The starting design is a nanobody that sets its three CDR loops and a little framework against the bacillithiol system redox-active protein YtxJ.

Target: MLREIRTEAELEETLDQDLAVIYKHSPICGSSSWARREVLEFVERHPDVPVVQIDVVSERDLSQEVARRLDVRHQSPQAIVIRAGTVLWSDSHSGVSRAALERAVDPDRGRG

Starting design: EVQLVESGGGLVQAGGSLRLSCVASGIIEEDDEMAWYRQPPGNERDWVATIQDGNTHYADSVKGRFTVSRDNAKNTLYLQMNSLEPEDTATYYCWDWYNNIWGQGTLVTVSS

Residues are numbered sequentially along each chain, with no antibody scheme. In CDR1, D31 salt-bridges to target R73 and E33 hydrogen-bonds to target H74. CDR2 meets target S31, R73 to Q75 and H93. In CDR3, W97 and Y98 lie against the target helix carrying R60 and Q64, while framework Y37 and W47 cover target I28.

All structures and outcomes here are computed, not measured. Each trial edits the template, the best design so far, which stays unless a variant beats it.

Q: Does E33V+T50K confer improved predicted recognition of the target?

A: No, it worsens, and the variant has no reliable pose. Valine cannot make the hydrogen bond from E33 to target H74, and lysine adds a long, charged chain at CDR2 position 50, which had no steady partner. Either could be responsible.

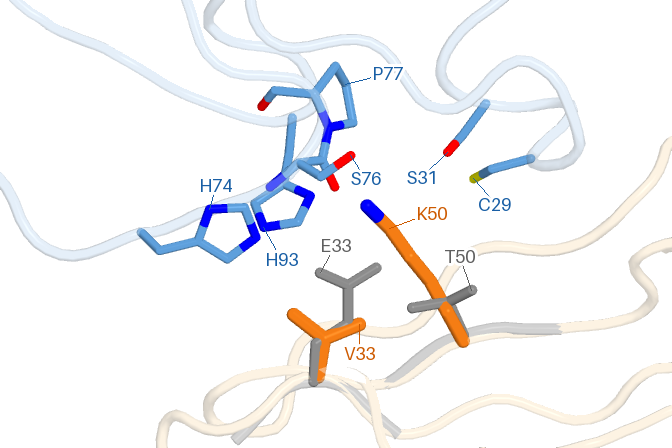
T50K and E33V, overlaid on the earlier pose, near target C29, H74 and S76, with old side chains gray, new ones orange and target residues blue. Here and below, any dashes link polar atoms that lie close in one sampled model; the text goes by what most predictions agree on, which may be fewer bonds.

Q: What is the modelled net effect of D31Y+Y98K+N100D?

A: A net loss in binding, with placement uncertain. Tyrosine removes the charge that pairs with target R73, lysine may be repelled by target R60, and N100, which rests on R60, is altered too.

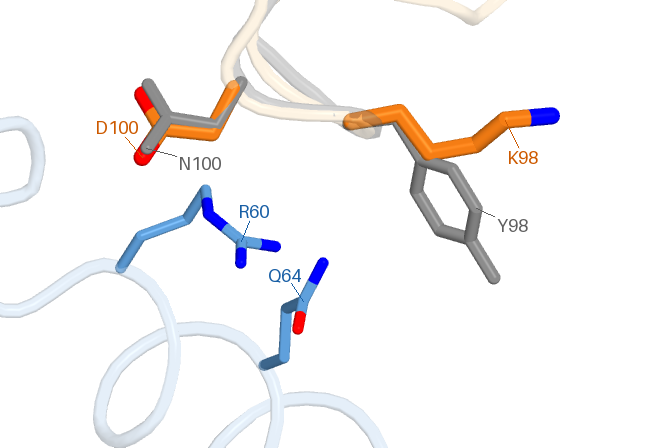
N100D and Y98K, overlaid on the earlier pose, with target R60 and Q64.

Q: Is H57S+Y98W expected to increase affinity?

A: Yes, an increase is expected, and this becomes the template. Binder position 57 leaves target S31 and H93 to touch C29 and hydrogen-bond to the G30 backbone. W98 keeps its backbone bonds to target R60 and Q64 and lays its larger ring against Q64 and H74. Binder T50 also gains a bond to the target I28 backbone. Either edit may contribute.

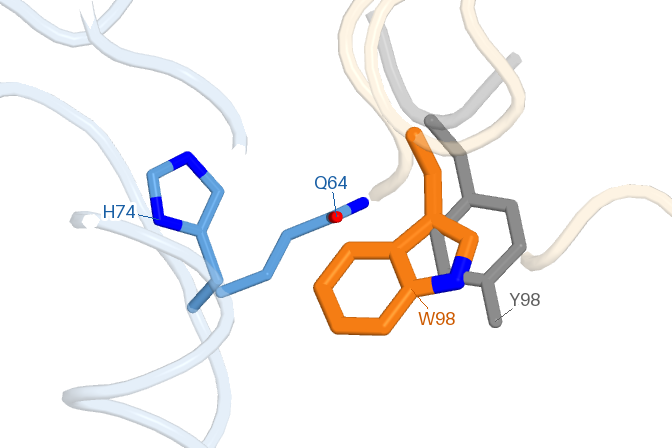
Y98W with target Q64 and H74.

Q: True or false: E29D+Q52Y+W97Y is predicted to bind less tightly than the template.

A: True, much less tightly, and no dependable pose emerges. The edits disturb three contacts together: E29's salt bridge to target R73, Q52's bond to the target S76 backbone, and W97's broad contact with the target helix, V56 and H74.

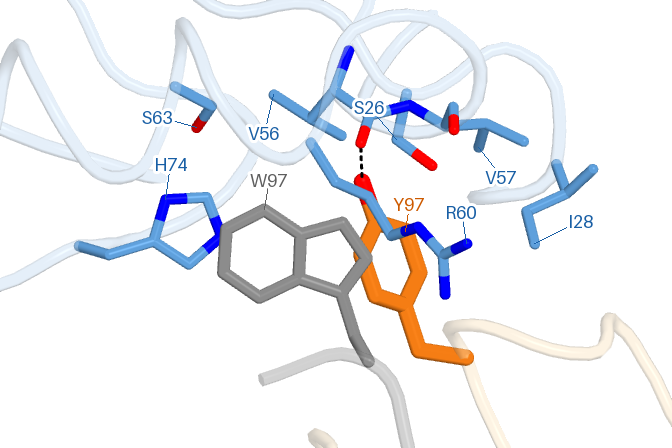
W97Y among target V56, R60, S63 and H74.

Q: Does A35G+N55L+S57W improve predicted recognition?

A: No, it worsens sharply, leaving the pose unresolved. Binder A35 has no steady partner, and N55 rests on target H93. Tryptophan may be too bulky where S57 sits against target C29 and G30, though it is not tested alone.

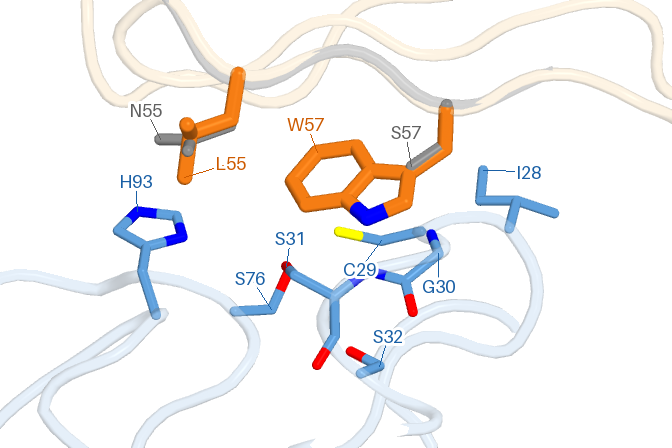
S57W and N55L, overlaid on the earlier pose, near target C29, G30 and H93.

Q: What net effect is computed for Q52E+W97Y?

A: A large net loss, without a trustworthy pose. Glutamate puts a charge beside target Q75 and S76, and tyrosine offers the target helix less surface than tryptophan. The contacts do not reveal which matters.

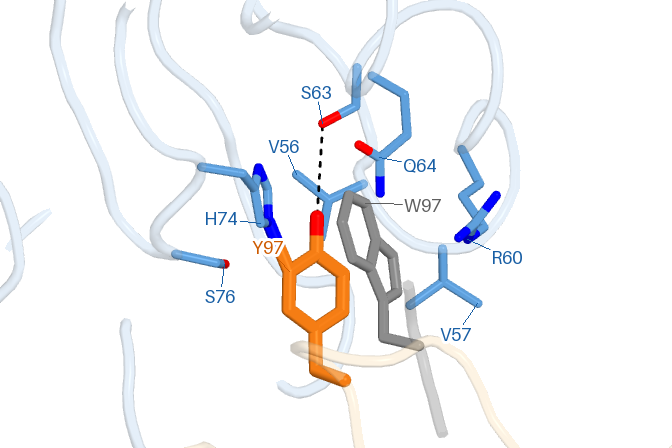
W97Y with target V56, R60, S63 and Q64.

Q: Is D53N+S57G expected to raise affinity?

A: No; a decrease is expected. Binder position 53 only grazes the target before and after. G57 loses the contact with target C29 and the bond to the G30 backbone, which suggests serine's side chain is useful.

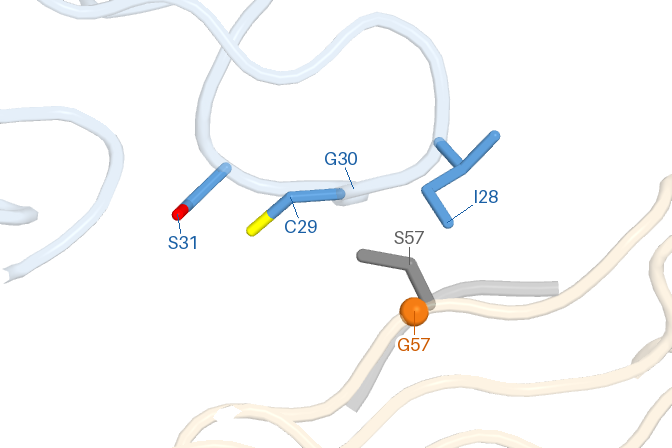
S57G beside target I28 to S31.

Q: True or false: D31I+T50L+N100Y binds less tightly than the template in the model.

A: True, far less tightly, and its position is uncertain. Hydrophobic side chains replace D31, which pairs with target R73, and T50, which bonds to the target I28 backbone. A large ring also replaces N100 beside target R60.

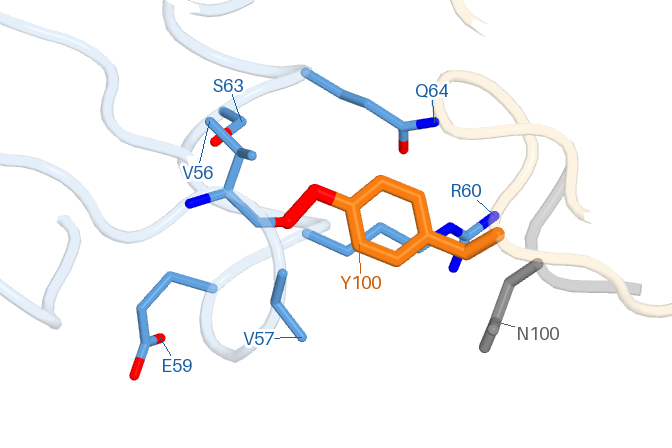
N100Y near target E59, R60 and Q64.

Q: Does E29D+D31E confer better predicted recognition?

A: No; recognition is essentially unaffected, so the template stays. Both CDR1 acids keep their salt bridges to target R73, although position 31 loses a hydrogen bond to target Q75. The flexible arginine apparently accommodates either length.

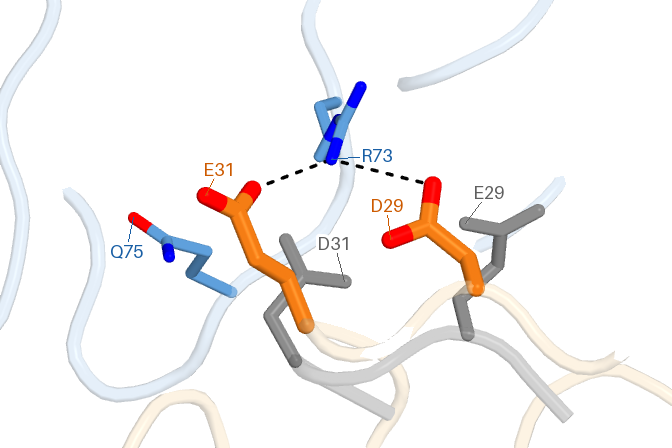
D31E and E29D with target R73 and Q75.

Q: What is the predicted net effect of D31A+S57Q?

A: A net loss. Binder A31 still touches target R73 but cannot form the salt bridge. The longer Q57 meets target S31 instead of C29 and G30. Bonds from binder T50 to target I28 and from W98 to target R60 also disappear, suggesting a wider shift.

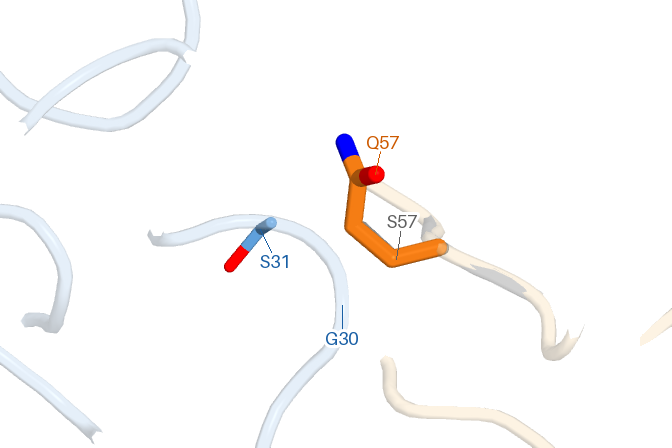
S57Q with target G30 and S31, the old binder overlaid on the new pose.

Q: Is D31E+S57A+N100E expected to increase affinity?

A: No; a steep decrease is expected, with no settled pose. D31E is tolerated alongside E29D, so suspicion falls more on removing the S57 hydroxyl near target G30 or replacing N100 beside target R60.

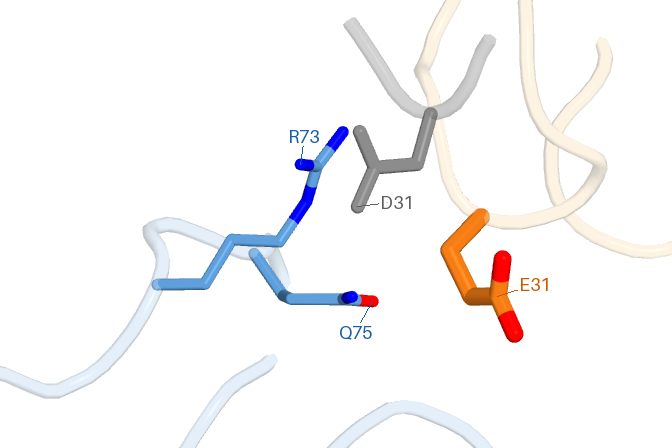
D31E with target R73 and Q75.

Q: True or false: E33S+A35S+N100D is predicted to bind less tightly than the template.

A: True, by a wide margin, and the model cannot place it reliably. Serine may be too short to reach target S76 as E33 does, while A35 has no steady contact to lose. An acid at position 100 again appears in a losing variant despite the nearby positive target R60, though never alone.

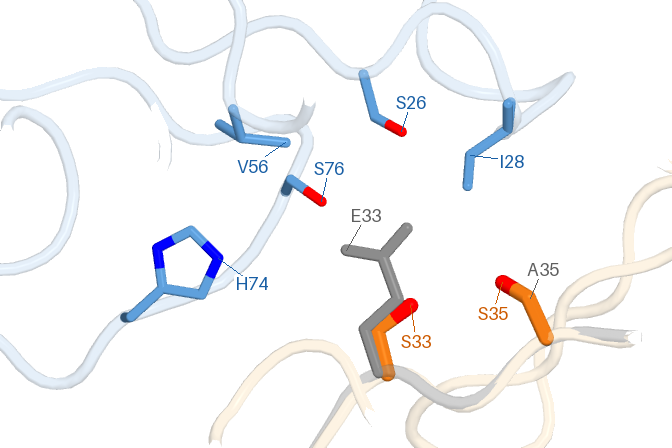
E33S and A35S, overlaid on the earlier pose, near target I28, H74 and S76.

Q: Does Q52D+S57Y+W98E improve modelled recognition?

A: No, it worsens greatly, and the pose is doubtful. Aspartate shortens the reach toward target S76, tyrosine may crowd target G30, and glutamate removes the ring lying on target Q64 and H74.

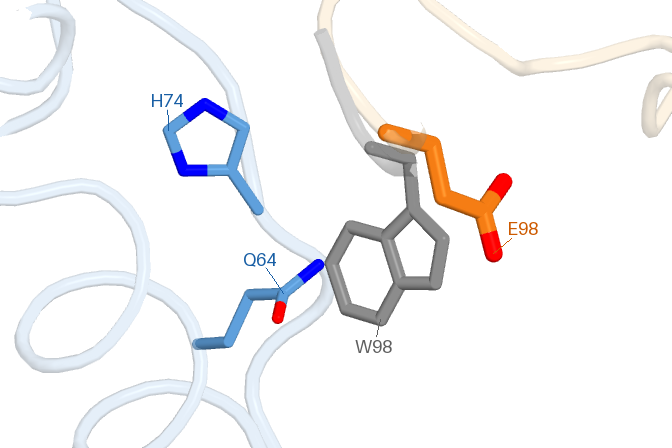
W98E with target Q64 and H74.

Q: What net effect is predicted for S57A+W98R?

A: A heavy net loss, with no convincing pose. Alanine lacks serine's hydroxyl beside target G30. Arginine could keep W98's backbone bonds, but it trades a broad ring for a positive charge near target R60, plausibly a poor exchange.

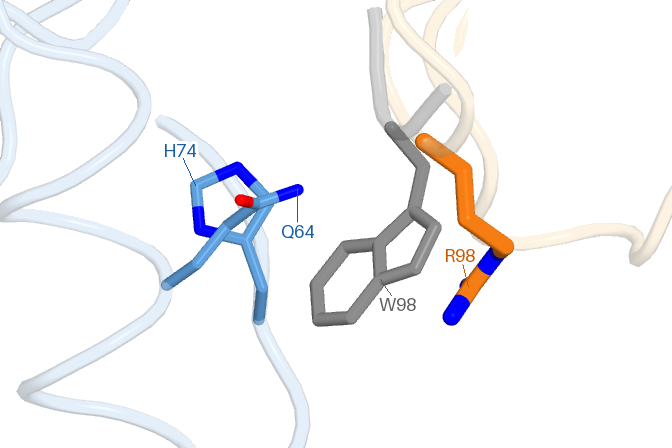
W98R, overlaid on the earlier pose, with target Q64 and H74.

Q: Is E33L+Q52E expected to increase affinity?

A: Yes, an increase is expected, and both edits enter the template. L33 gives up a hydrogen bond to target S76 and only brushes I28, C29 and S76. E52 keeps glutamine's contacts with target Q75 and S76. The contacts explain little, though a nonpolar residue may suit the neighbourhood of target I28. Q52E, earlier part of a losing pair, is evidently acceptable here.

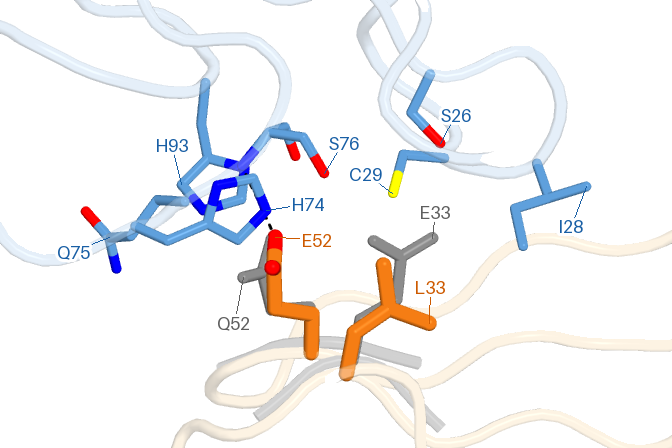
Q52E and E33L near target I28, C29, Q75 and S76.

Q: True or false: D32T+S57N+W97Y is predicted to bind less tightly than the template.

A: False; it is predicted to bind more tightly and becomes the template. N57 bonds to the target I28 backbone and lies along I28, C29 and G30. Y97 keeps the bond to the target V56 backbone and loses contact with Q64, but adds a hydrogen bond to S63. T32 merely grazes target R73, and binder D31 loses its salt bridge there. W97Y appears in two earlier losers, so its value probably depends on the residues around it.

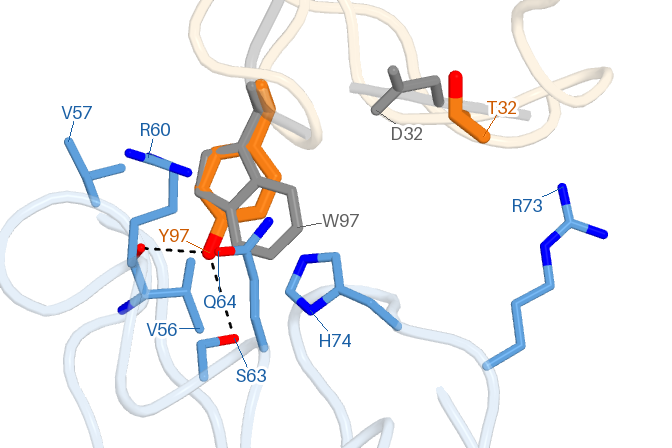
W97Y and D32T with target V56, R60, S63, R73 and H74.

Q: Does L33M+N55L+N99R confer improved predicted recognition?

A: Yes, it improves, and all three edits are carried forward. Flexible M33 reaches target I28 as well as C29. L55 stays against target H93 without asparagine's hydrogen bond, while binder D53 gains a bond to H93 and a salt bridge to target R73. R99 has no steady partner, and binder W98 loses a contact with target A67. No edit can be credited separately.

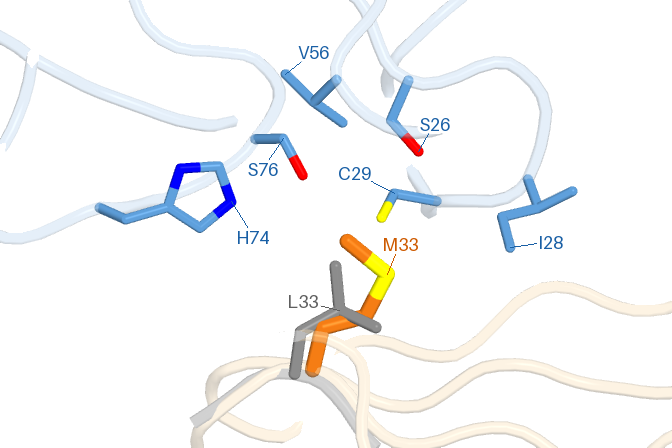
L33M near target I28, C29 and S76.

Q: What is the computed net effect of D31T+T56W+Y97F?

A: A large net loss, with the pose in doubt. Binder D31 and T56 only skim target R73 and G30, respectively, but tryptophan may crowd the latter. Phenylalanine lacks the hydroxyl that lets Y97 hydrogen-bond, another plausible cost.

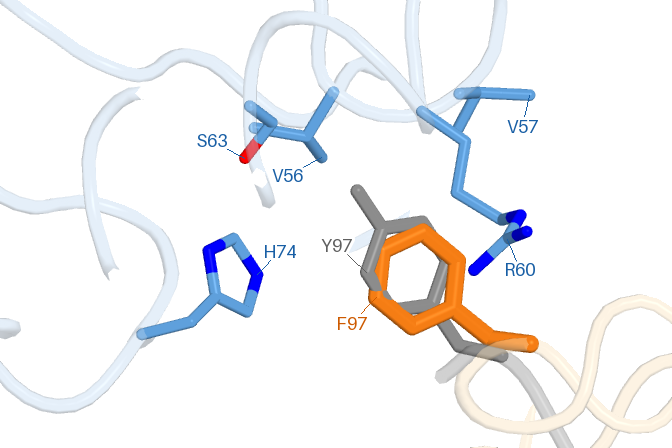
Y97F with target V56, R60, S63 and H74.

The best design overall is the one completed by L33M+N55L+N99R. It differs from the start by D32T+E33M+Q52E+N55L+H57N+W97Y+Y98W+N99R and is predicted to bind far better, with a confidently modelled interface.

Final design: EVQLVESGGGLVQAGGSLRLSCVASGIIEEDTMMAWYRQPPGNERDWVATIEDGLTNYADSVKGRFTVSRDNAKNTLYLQMNSLEPEDTATYYCWDYWRNIWGQGTLVTVSS

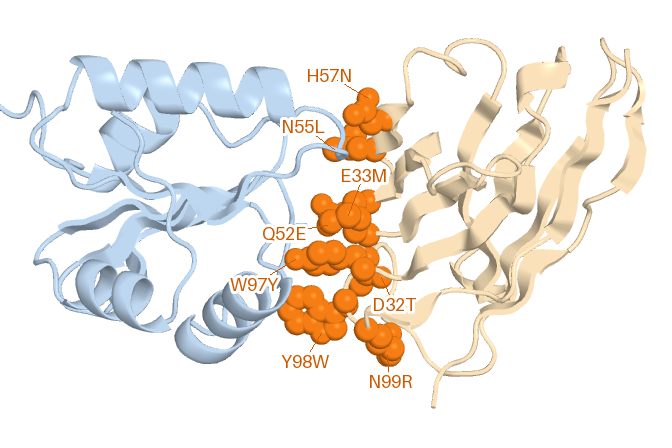
The final complex, target pale blue and binder pale orange, with side chains that differ from the start as orange spheres.

Against the target loop from I28 to G30, the predictions favor nonpolar contact from binder M33 and W47, plus compact polar side chains, T50 and N57, that bond to the backbone. Around target V56, the R60 to Q64 helix and H74, they favor two aromatics, a hydrogen-bonding tyrosine at binder position 97 and tryptophan at 98, with N100 resting on R60. Along target R73, Q75, S76 and H93, they favor the acids E52 and D53, with L55 against H93.

They disfavor variants with large rings, glutamine, glycine or alanine at binder position 57, a charge at 98, or replacements for T50 or N100. Because edits always come in groups, these warnings remain inferences, and an edit that loses in one combination can belong to a winner in another.